A binder for this site must deal with oily and charged groups side by side. The target, a putative pterin-4-alpha-carbinolamine dehydratase from the Terrabacteria group, presents a strand rich in aliphatic side chains, with acidic residues close by and a short helix alongside. Hydrocarbon surfaces gain from being covered, whereas carboxylates and backbone groups need polar partners to replace any water they lose.

Target sequence: MSDLSREQCVKPQKGMPPLSGNEVDNLLPLAEGWLVIDSEEVPKLQKTFRFKRYKDALDFVVAVGWAADEQDHHPKITIEYGKVTVEWWTHVINGLHRNDFIMAAKTDEIYRSREDTKPRIS

The starting binder is a nanobody of 120 residues: QVQLQESGGGLVQAGGSLRLSCAASGSNFSKKTLGWYRQAPGKQRELVAAITRWEYTNYANSVKGRFTISRDNAANTVYLQMNSLKPEDTAVYYCNVIRNNPLDPSPDYWGQGTQVTVSS

Structure prediction before any mutation:
Amino acid sequence: MSDLSREQCVKPQKGMPPLSGNEVDNLLPLAEGWLVIDSEEVPKLQKTFRFKRYKDALDFVVAVGWAADEQDHHPKITIEYGKVTVEWWTHVINGLHRNDFIMAAKTDEIYRSREDTKPRIS
Amino acid sequence: QVQLQESGGGLVQAGGSLRLSCAASGSNFSKKTLGWYRQAPGKQRELVAAITRWEYTNYANSVKGRFTISRDNAANTVYLQMNSLKPEDTAVYYCNVIRNNPLDPSPDYWGQGTQVTVSS
Repeated sequence: MSDLSREQCVKPQKGMPPLSGNEVDNLLPLAEGWLVIDSEEVPKLQKTFRFKRYKDALDFVVAVGWAADEQDHHPKITIEYGKVTVEWWTHVINGLHRNDFIMAAKTDEIYRSREDTKPRIS
Repeated sequence: QVQLQESGGGLVQAGGSLRLSCAASGSNFSKKTLGWYRQAPGKQRELVAAITRWEYTNYANSVKGRFTISRDNAANTVYLQMNSLKPEDTAVYYCNVIRNNPLDPSPDYWGQGTQVTVSS
């Protein structure tokens, strides 16, 4: 599996170009299930995560929020019954940066680790 | 609104190639995200490839490395280059605009599509 989740975000430089199509094509395989979308005329990296219970979705949102603060790189999160949609992009360049893929990988790790900690049923 | 018409399908031997075209009419083609979908008999329609206004692309896992989506904004056309075709790729192929906002008032519709048949 990709090591992107172990990387740290860096402060983007103002005026640097967003990732090119080729650079994104090389990174997308490392972020399985993430898509590049056009959201409000900005390219963003998006994925939807499924949950049976709303409380589990809330816990996931909080965990992603803590990771975002830790890396000083923040997403749009939409929570609904049964699902959470997460969007990453880099505001200062109005587009995609390696940081967005790093955070996508960390988001995936958070989602996967929650399944490992589910209560045992006796 | 954008109106779309598919062409370029046909019968091809496994391992062969086809190039599909989707001609658009209407305004704002260059600002739309375009996608190719396919529907085999008895199956649900599935997204195969998408391309944003910046030409960022997404592909279904089943076609990665074999299919390439592209666009020509001057010609108001989106293309799907299909290489290394397999019998499993046999389907009617459709293009459409991909809506990123569920509150978008644009109507959903599907054209006739273009048949791709891959013989073994």

All structures and binding effects described here come from computation, and none has been measured. Residues are numbered sequentially along each chain, without an antibody numbering scheme.

The starting interface centres on the binder's CDR2 loop. Arg53 forms a salt bridge with the target's Asp38, and Trp54 lies against the stretch from Asp38 to Pro43. Tyr56 and Asn58 hydrogen-bond to the target backbone, and Thr57 to the target's Asp25. Each trial mutates the incumbent, the best design so far, and is judged against it.

## Trial 1: P102A

With P102A, the complex is predicted to be more tightly bound. Pro102, in the binder's CDR3, has no lasting contact with the target, and alanine only grazes the target's Gln46, Thr48 and Lys83. Such light contact explains little. Removing the proline ring frees the backbone and exposes an amide NH, which may help the loop settle. The mutation is carried forward.

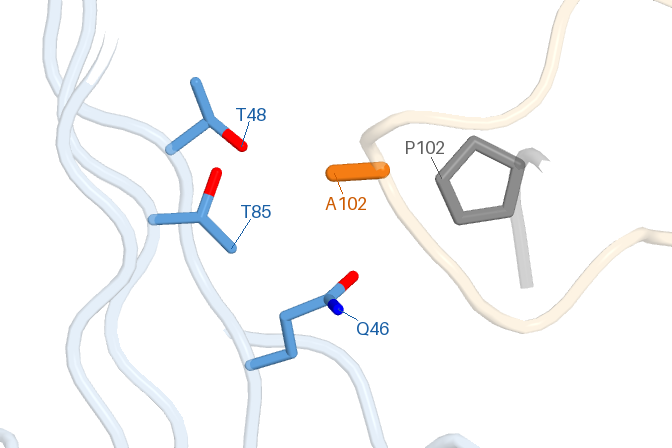
P102A near the target's Gln46, Thr48 and Thr85, with the old binder laid onto the new pose, the old side chain gray, the new one orange and target residues blue. Each close-up shows one of several predicted models, with close polar atoms joined by dashes; the text counts only contacts that most of the models share.

## Trial 2: K31P, T52P and T57L

Together, K31P, T52P and T57L make the nanobody bind far worse in the prediction, and no reliable pose emerges. In the incumbent, Lys31 of CDR1 brushes the target's Asp38, Thr52 brushes Val36, and Thr57 hydrogen-bonds to Asp25. Leucine cannot make that bond, and the prolines could distort both loops, but the effects cannot be separated.

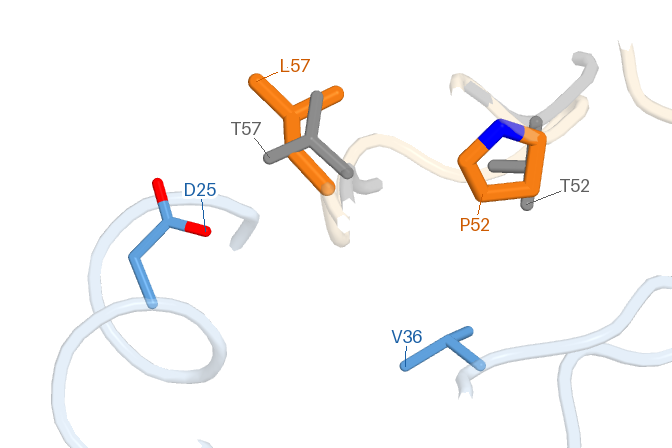
T57L and T52P beside the target's Asp25 and Val36, with the variant laid onto the earlier pose.

## Trial 3: R53K, Y56N and L103G

Introduced into this binder, R53K, Y56N and L103G are a large setback for predicted binding. The variant cannot be placed with confidence. The mutations alter the salt-bridging Arg53, remove the Tyr56 ring from the target's Gly21, Val24, Val36 and Pro43, and strip away Leu103, which skims Glu80 and Lys83. This trial alone cannot apportion the damage.

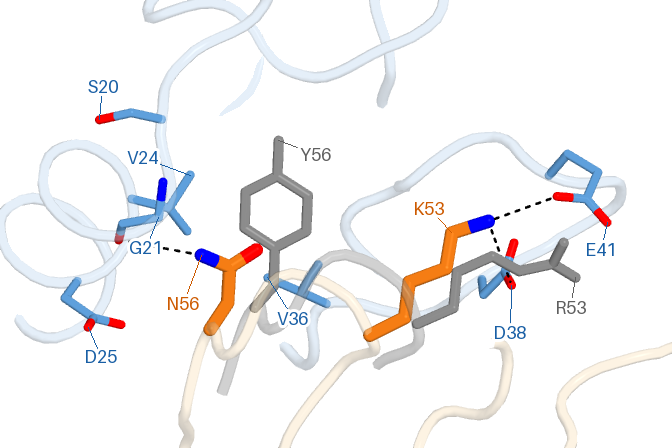
Y56N and R53K among target residues including Gly21, Val24, Val36, Asp38 and Glu41.

## Trial 4: N101F

With N101F, the modelled complex seems more tightly bound. Asn101 in CDR3 makes no persistent contact, whereas phenylalanine rests against the target's Leu35 and Ile37. The backbone of the binder's Ala102 also gains a hydrogen bond to Gln46, while its Asn100 loses contact with Asp38, including a bond to that residue's backbone. Covering aliphatic side chains with an aromatic ring plausibly outweighs the loss. Phe101 joins Ala102 in the incumbent.

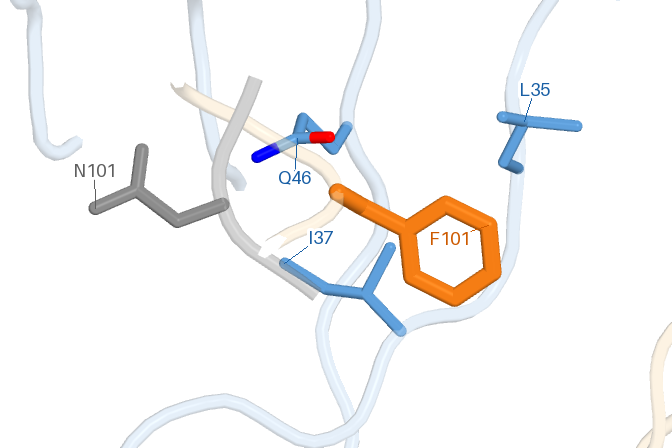
N101F beside the target's Leu35, Ile37 and Gln46.

## Trial 5: W54R

W54R is expected to make the nanobody bind far worse, and leaves it without a dependable pose. Trp54 lies against the target's Asp38, Glu41, Val42 and Pro43. Arginine might seem a natural partner for the acids, but its flexible, strongly hydrated side chain is probably a poor substitute for a broad ring on this partly nonpolar surface.

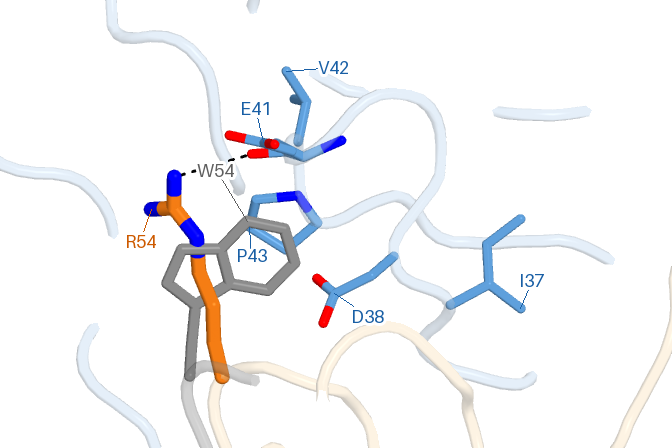
W54R beside the target's Ile37, Asp38, Glu41, Val42 and Pro43.

## Trial 6: R53K

Introduced alone, R53K is a severe setback for computed binding, with no convincing pose. Arg53 pairs with the target's Asp38 and leans against Glu41. Lysine keeps the positive charge, so charge appears insufficient. The flat guanidinium group reaches farther and can donate hydrogen bonds in several directions, which this site may require.

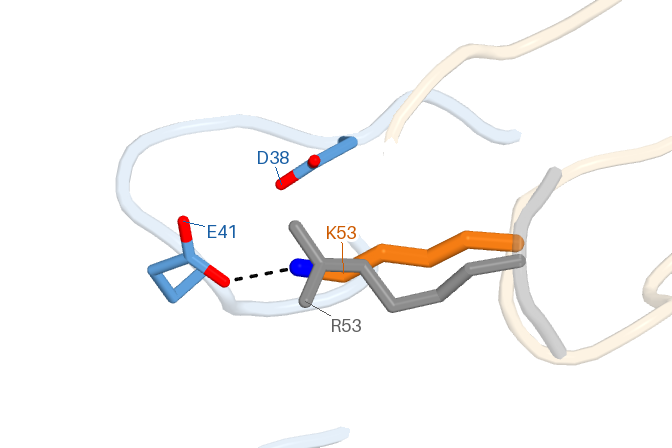
R53K with the target's Asp38 and Glu41.

## Trial 7: F101V

With F101V, the complex is predicted to be much more loosely bound. Valine gives up the ring's contact with the target's Leu35 and Ile37 and merely brushes Gln46. The binder's Thr52 settles against Val36, but this does not compensate. Although hydrophobic, valine seems too short to reach the patch.

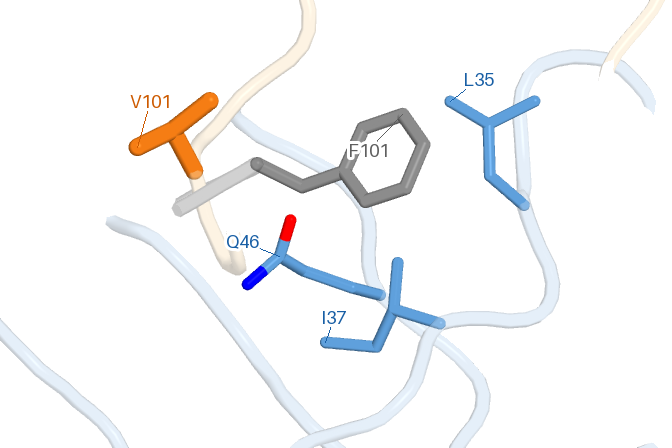
F101V near the target's Leu35, Ile37 and Gln46.

## Trial 8: Y56N

Y56N makes the nanobody a far poorer binder in the model, which finds no trustworthy pose. Tyr56 hydrogen-bonds to the backbone of the target's Leu19 while its ring fits among Gly21, Val24, Val36 and Pro43. Asparagine can form hydrogen bonds but probably lacks the length and nonpolar surface for this double role. Like R53K, it is enough by itself to cause a loss of the kind seen in trial 3.

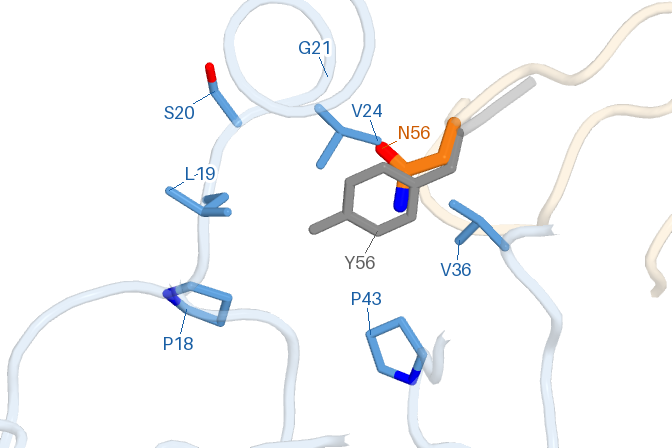
Y56N near the target's Leu19, Gly21, Val24, Val36 and Pro43, with the variant laid onto the earlier pose.

## Trial 9: F101I

Placed in the incumbent, F101I is a major setback for predicted binding. Isoleucine keeps no regular contact with the target, leaving Leu35 and Ile37 without the ring, and the bond from the binder's Ala102 backbone to Gln46 disappears. As with valine, a side chain that branches next to the backbone seems unable to match the reach and flat face of phenylalanine.

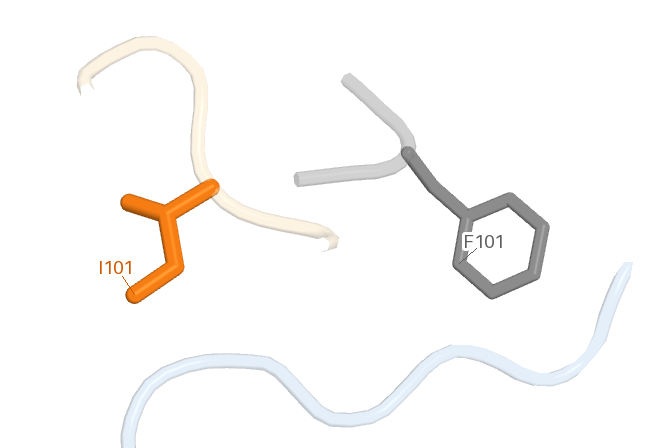
F101I, with the old binder laid onto the new pose and no target residue close enough to be drawn.

## Trial 10: F101R

With F101R, the complex is expected to be far more loosely bound, and its pose becomes uncertain. Arginine has the length that valine and isoleucine lack, but it offers a charge where Phe101 meets the target's Leu35 and Ile37. The series suggests that this position needs both reach and a nonpolar surface.

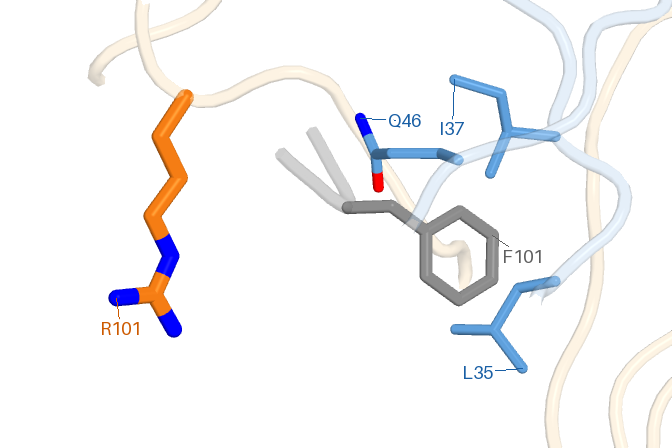
F101R near the target's Leu35, Ile37 and Gln46, with the variant laid onto the earlier pose.

## Trial 11: T52Y, R53Y and L103Y

The combination of T52Y, R53Y and L103Y makes predicted binding far worse, and no credible pose results. Tyrosine at 53 cannot form the salt bridge with the target's Asp38. A ring at 52 may crowd Val36, Ile37 and Asp38, which the threonine lightly touches, while Leu103 has little contact to lose. None of the mutations can be singled out.

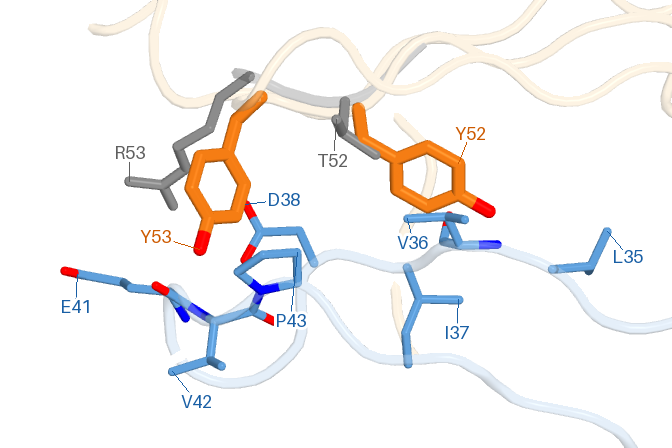
R53Y and T52Y along the target's Leu35 to Asp38 and Glu41 to Pro43, with the variant laid onto the earlier pose.

## Trial 12: R53H

Introduced into the incumbent, R53H is a large setback for modelled binding, again without a secure pose. Histidine is shorter than arginine and mostly uncharged at neutral pH, so it is unlikely to keep the salt bridge with the target's Asp38 or the contact with Glu41. Together with the lysine result, this points to a need for the guanidinium group itself.

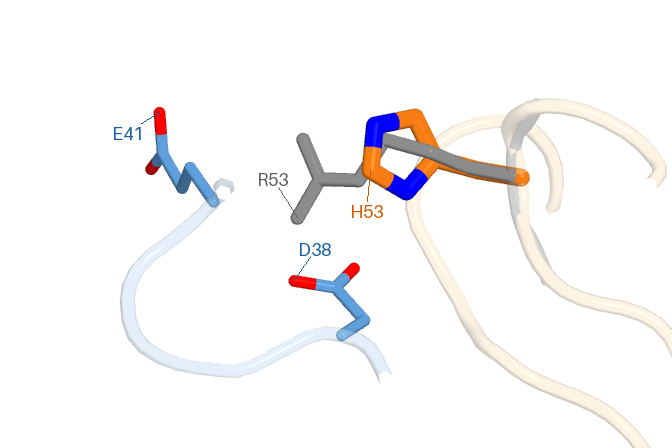
R53H near the target's Asp38 and Glu41, with the variant laid onto the earlier pose.

## Trial 13: R53E, Y56F and T57S

With R53E, Y56F and T57S, the computed complex seems far more loosely bound and has no well-defined pose. Glutamate brings a negative charge toward the target's Asp38 and Glu41, and phenylalanine lacks the hydroxyl that bonds to the Leu19 backbone. Thr57 by now only skims Asp25 and Leu28. The charge reversal is a likely cause, given the other results at 53, but the value of the Tyr56 hydroxyl remains unresolved.

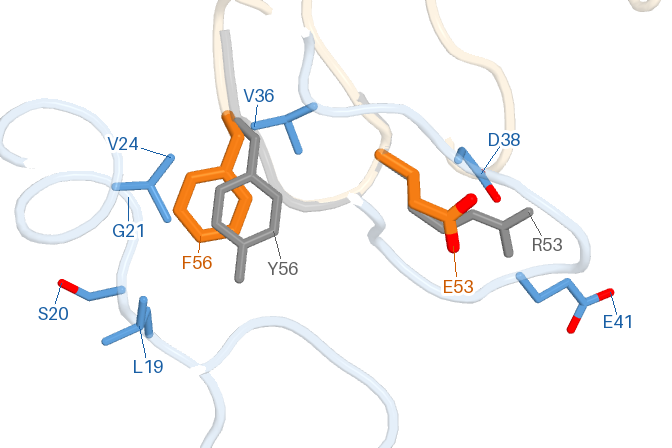
Y56F and R53E near target residues including Leu19, Val24, Asp38 and Glu41, with the variant laid onto the earlier pose.

## Trial 14: W54T

W54T is predicted to make the nanobody bind worse. Threonine keeps none of the tryptophan's steady contacts with the target's Asp38, Glu41, Val42 and Pro43, and the pose shifts. CDR1 becomes engaged: the binder's Lys31 forms a salt bridge with Glu41, and Thr33 meets Ile37 and hydrogen-bonds to the Asp38 backbone. Meanwhile, Phe101 leaves Leu35 and Ile37, and Ala102 loses its bond to Gln46. The new contacts apparently fail to repay what both rings supplied, so the incumbent stands.

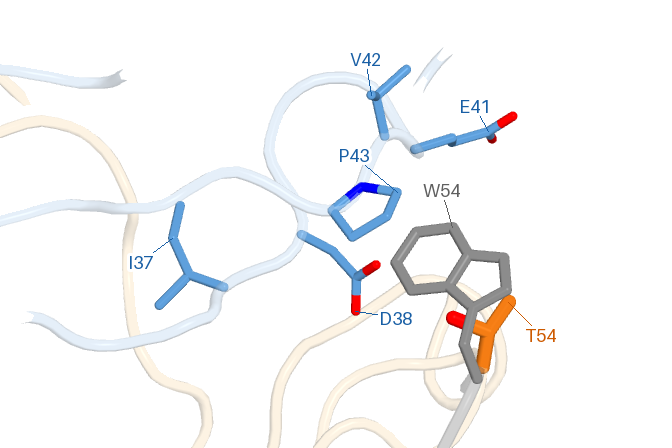
W54T beside the target's Ile37, Asp38, Glu41, Val42 and Pro43.

## Trial 15: N58Y

In this binder, N58Y is a heavy setback for predicted binding, and the variant cannot be positioned reliably. Asn58 lies against the target's Leu35 and hydrogen-bonds to the backbone of Val36. A compact amide suits an exposed strand backbone, whereas tyrosine probably holds its polar group too far out and adds bulk where there is little room.

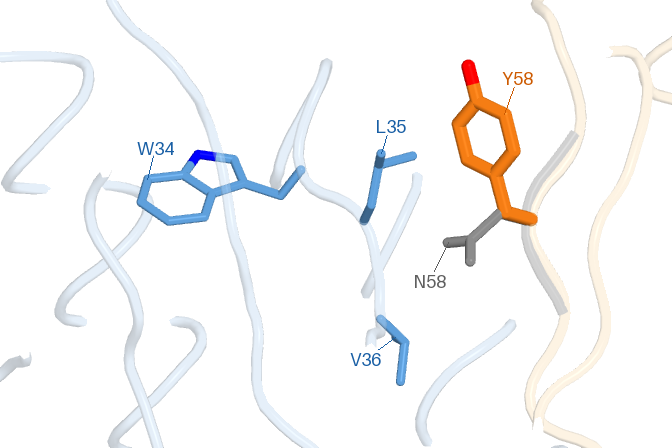
N58Y near the target's Trp34, Leu35 and Val36, with the variant laid onto the earlier pose.

## Trial 16: T33V

With T33V, the complex is expected to be much more loosely bound, and no firm pose is found. Thr33 in CDR1 only grazes the target's Asp38, so its contacts hardly explain so large an effect. Valine has nearly the same shape but a methyl in place of the hydroxyl, which may be unwelcome beside a carboxylate.

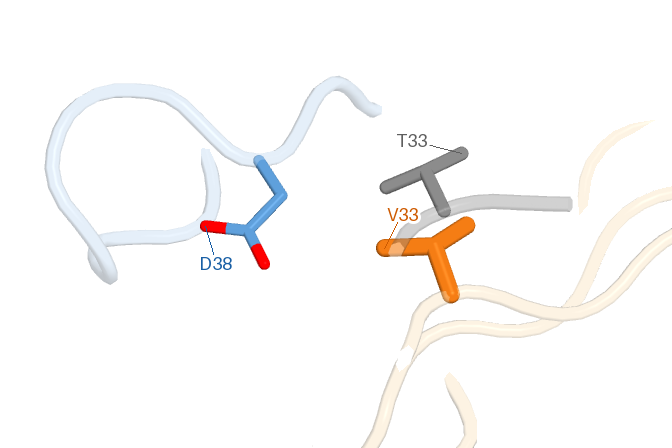
T33V next to the target's Asp38.

## Trial 17: W54T, R99T and L103Q

Together, W54T, R99T and L103Q make the nanobody bind better in the prediction, and the variant becomes the incumbent. Thr54 again gives up the tryptophan's contacts. In CDR3, Arg99 has no stable contact while Thr99 lightly touches the target's Ile37 and Asp38, and Gln103 drops the leucine's faint contact with Glu80 and Lys83. The binder's Thr33 now rests against Ile37 and hydrogen-bonds to both the backbone and side chain of Asp38. Ala102 loses its bond to Gln46, but unlike in trial 14, Phe101 stays on Leu35 and Ile37.

Since W54T alone is unfavorable, the gain appears to depend on one or both CDR3 mutations. A smaller residue at 99 may let CDR1 approach without displacing Phe101, though no variant isolates that effect.

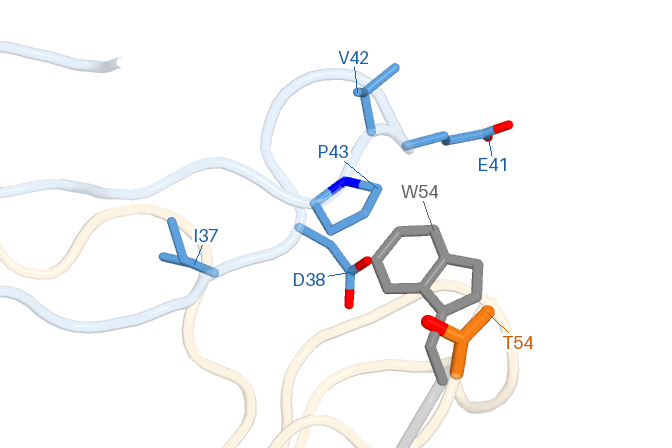
W54T with the target's Ile37, Asp38, Glu41, Val42 and Pro43.

## The resulting design

The best design overall carries W54T, R99T, N101F, P102A and L103Q. It is predicted to bind far better than the starting nanobody, with moderate confidence in the modelled interface.

Final sequence: QVQLQESGGGLVQAGGSLRLSCAASGSNFSKKTLGWYRQAPGKQRELVAAITRTEYTNYANSVKGRFTISRDNAANTVYLQMNSLKPEDTAVYYCNVITNFAQDPSPDYWGQGTQVTVSS

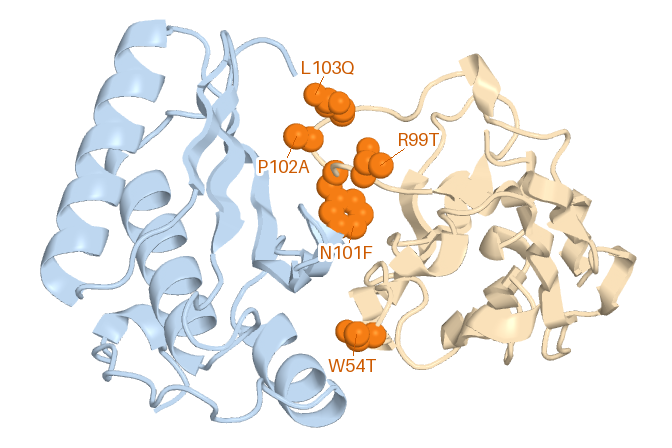
The whole final complex, with the target pale blue, the binder pale orange and side chains that differ from the start as orange spheres.

## What this target wants from a binder

The predictions favor covering the target's nonpolar patches with aromatic rings. The binder's Phe101 lies over Leu35 and Ile37, and Tyr56 sits among Gly21, Val24, Val36 and Pro43 while bonding to the Leu19 backbone. Branched aliphatic or charged residues at 101, and a small amide at 56, are disfavored.

Around the target's acids, the predictions favor specific polar groups. Arg53 pairs with Asp38 and bonds to the Glu41 backbone, and neither lysine nor histidine replaces it. Thr33 offers a hydroxyl to Asp38, where valine fares poorly, and Lys31 forms a salt bridge with Glu41 in the final model.

Along the strand, compact binder residues appear to fit: Thr52 against Val36 to Asp38, and Asn58, rather than a bulky tyrosine, at the Val36 backbone. In CDR3, alanine is preferred to proline at 102, where it finally meets the target's Thr85 and bonds through its backbone to Lys83, while Asn100 and the Phe101 backbone bond to Gln46. Position 54 depends on context: tryptophan is favored over arginine or threonine as single changes, and threonine comes out ahead only in company with Thr99 and Gln103.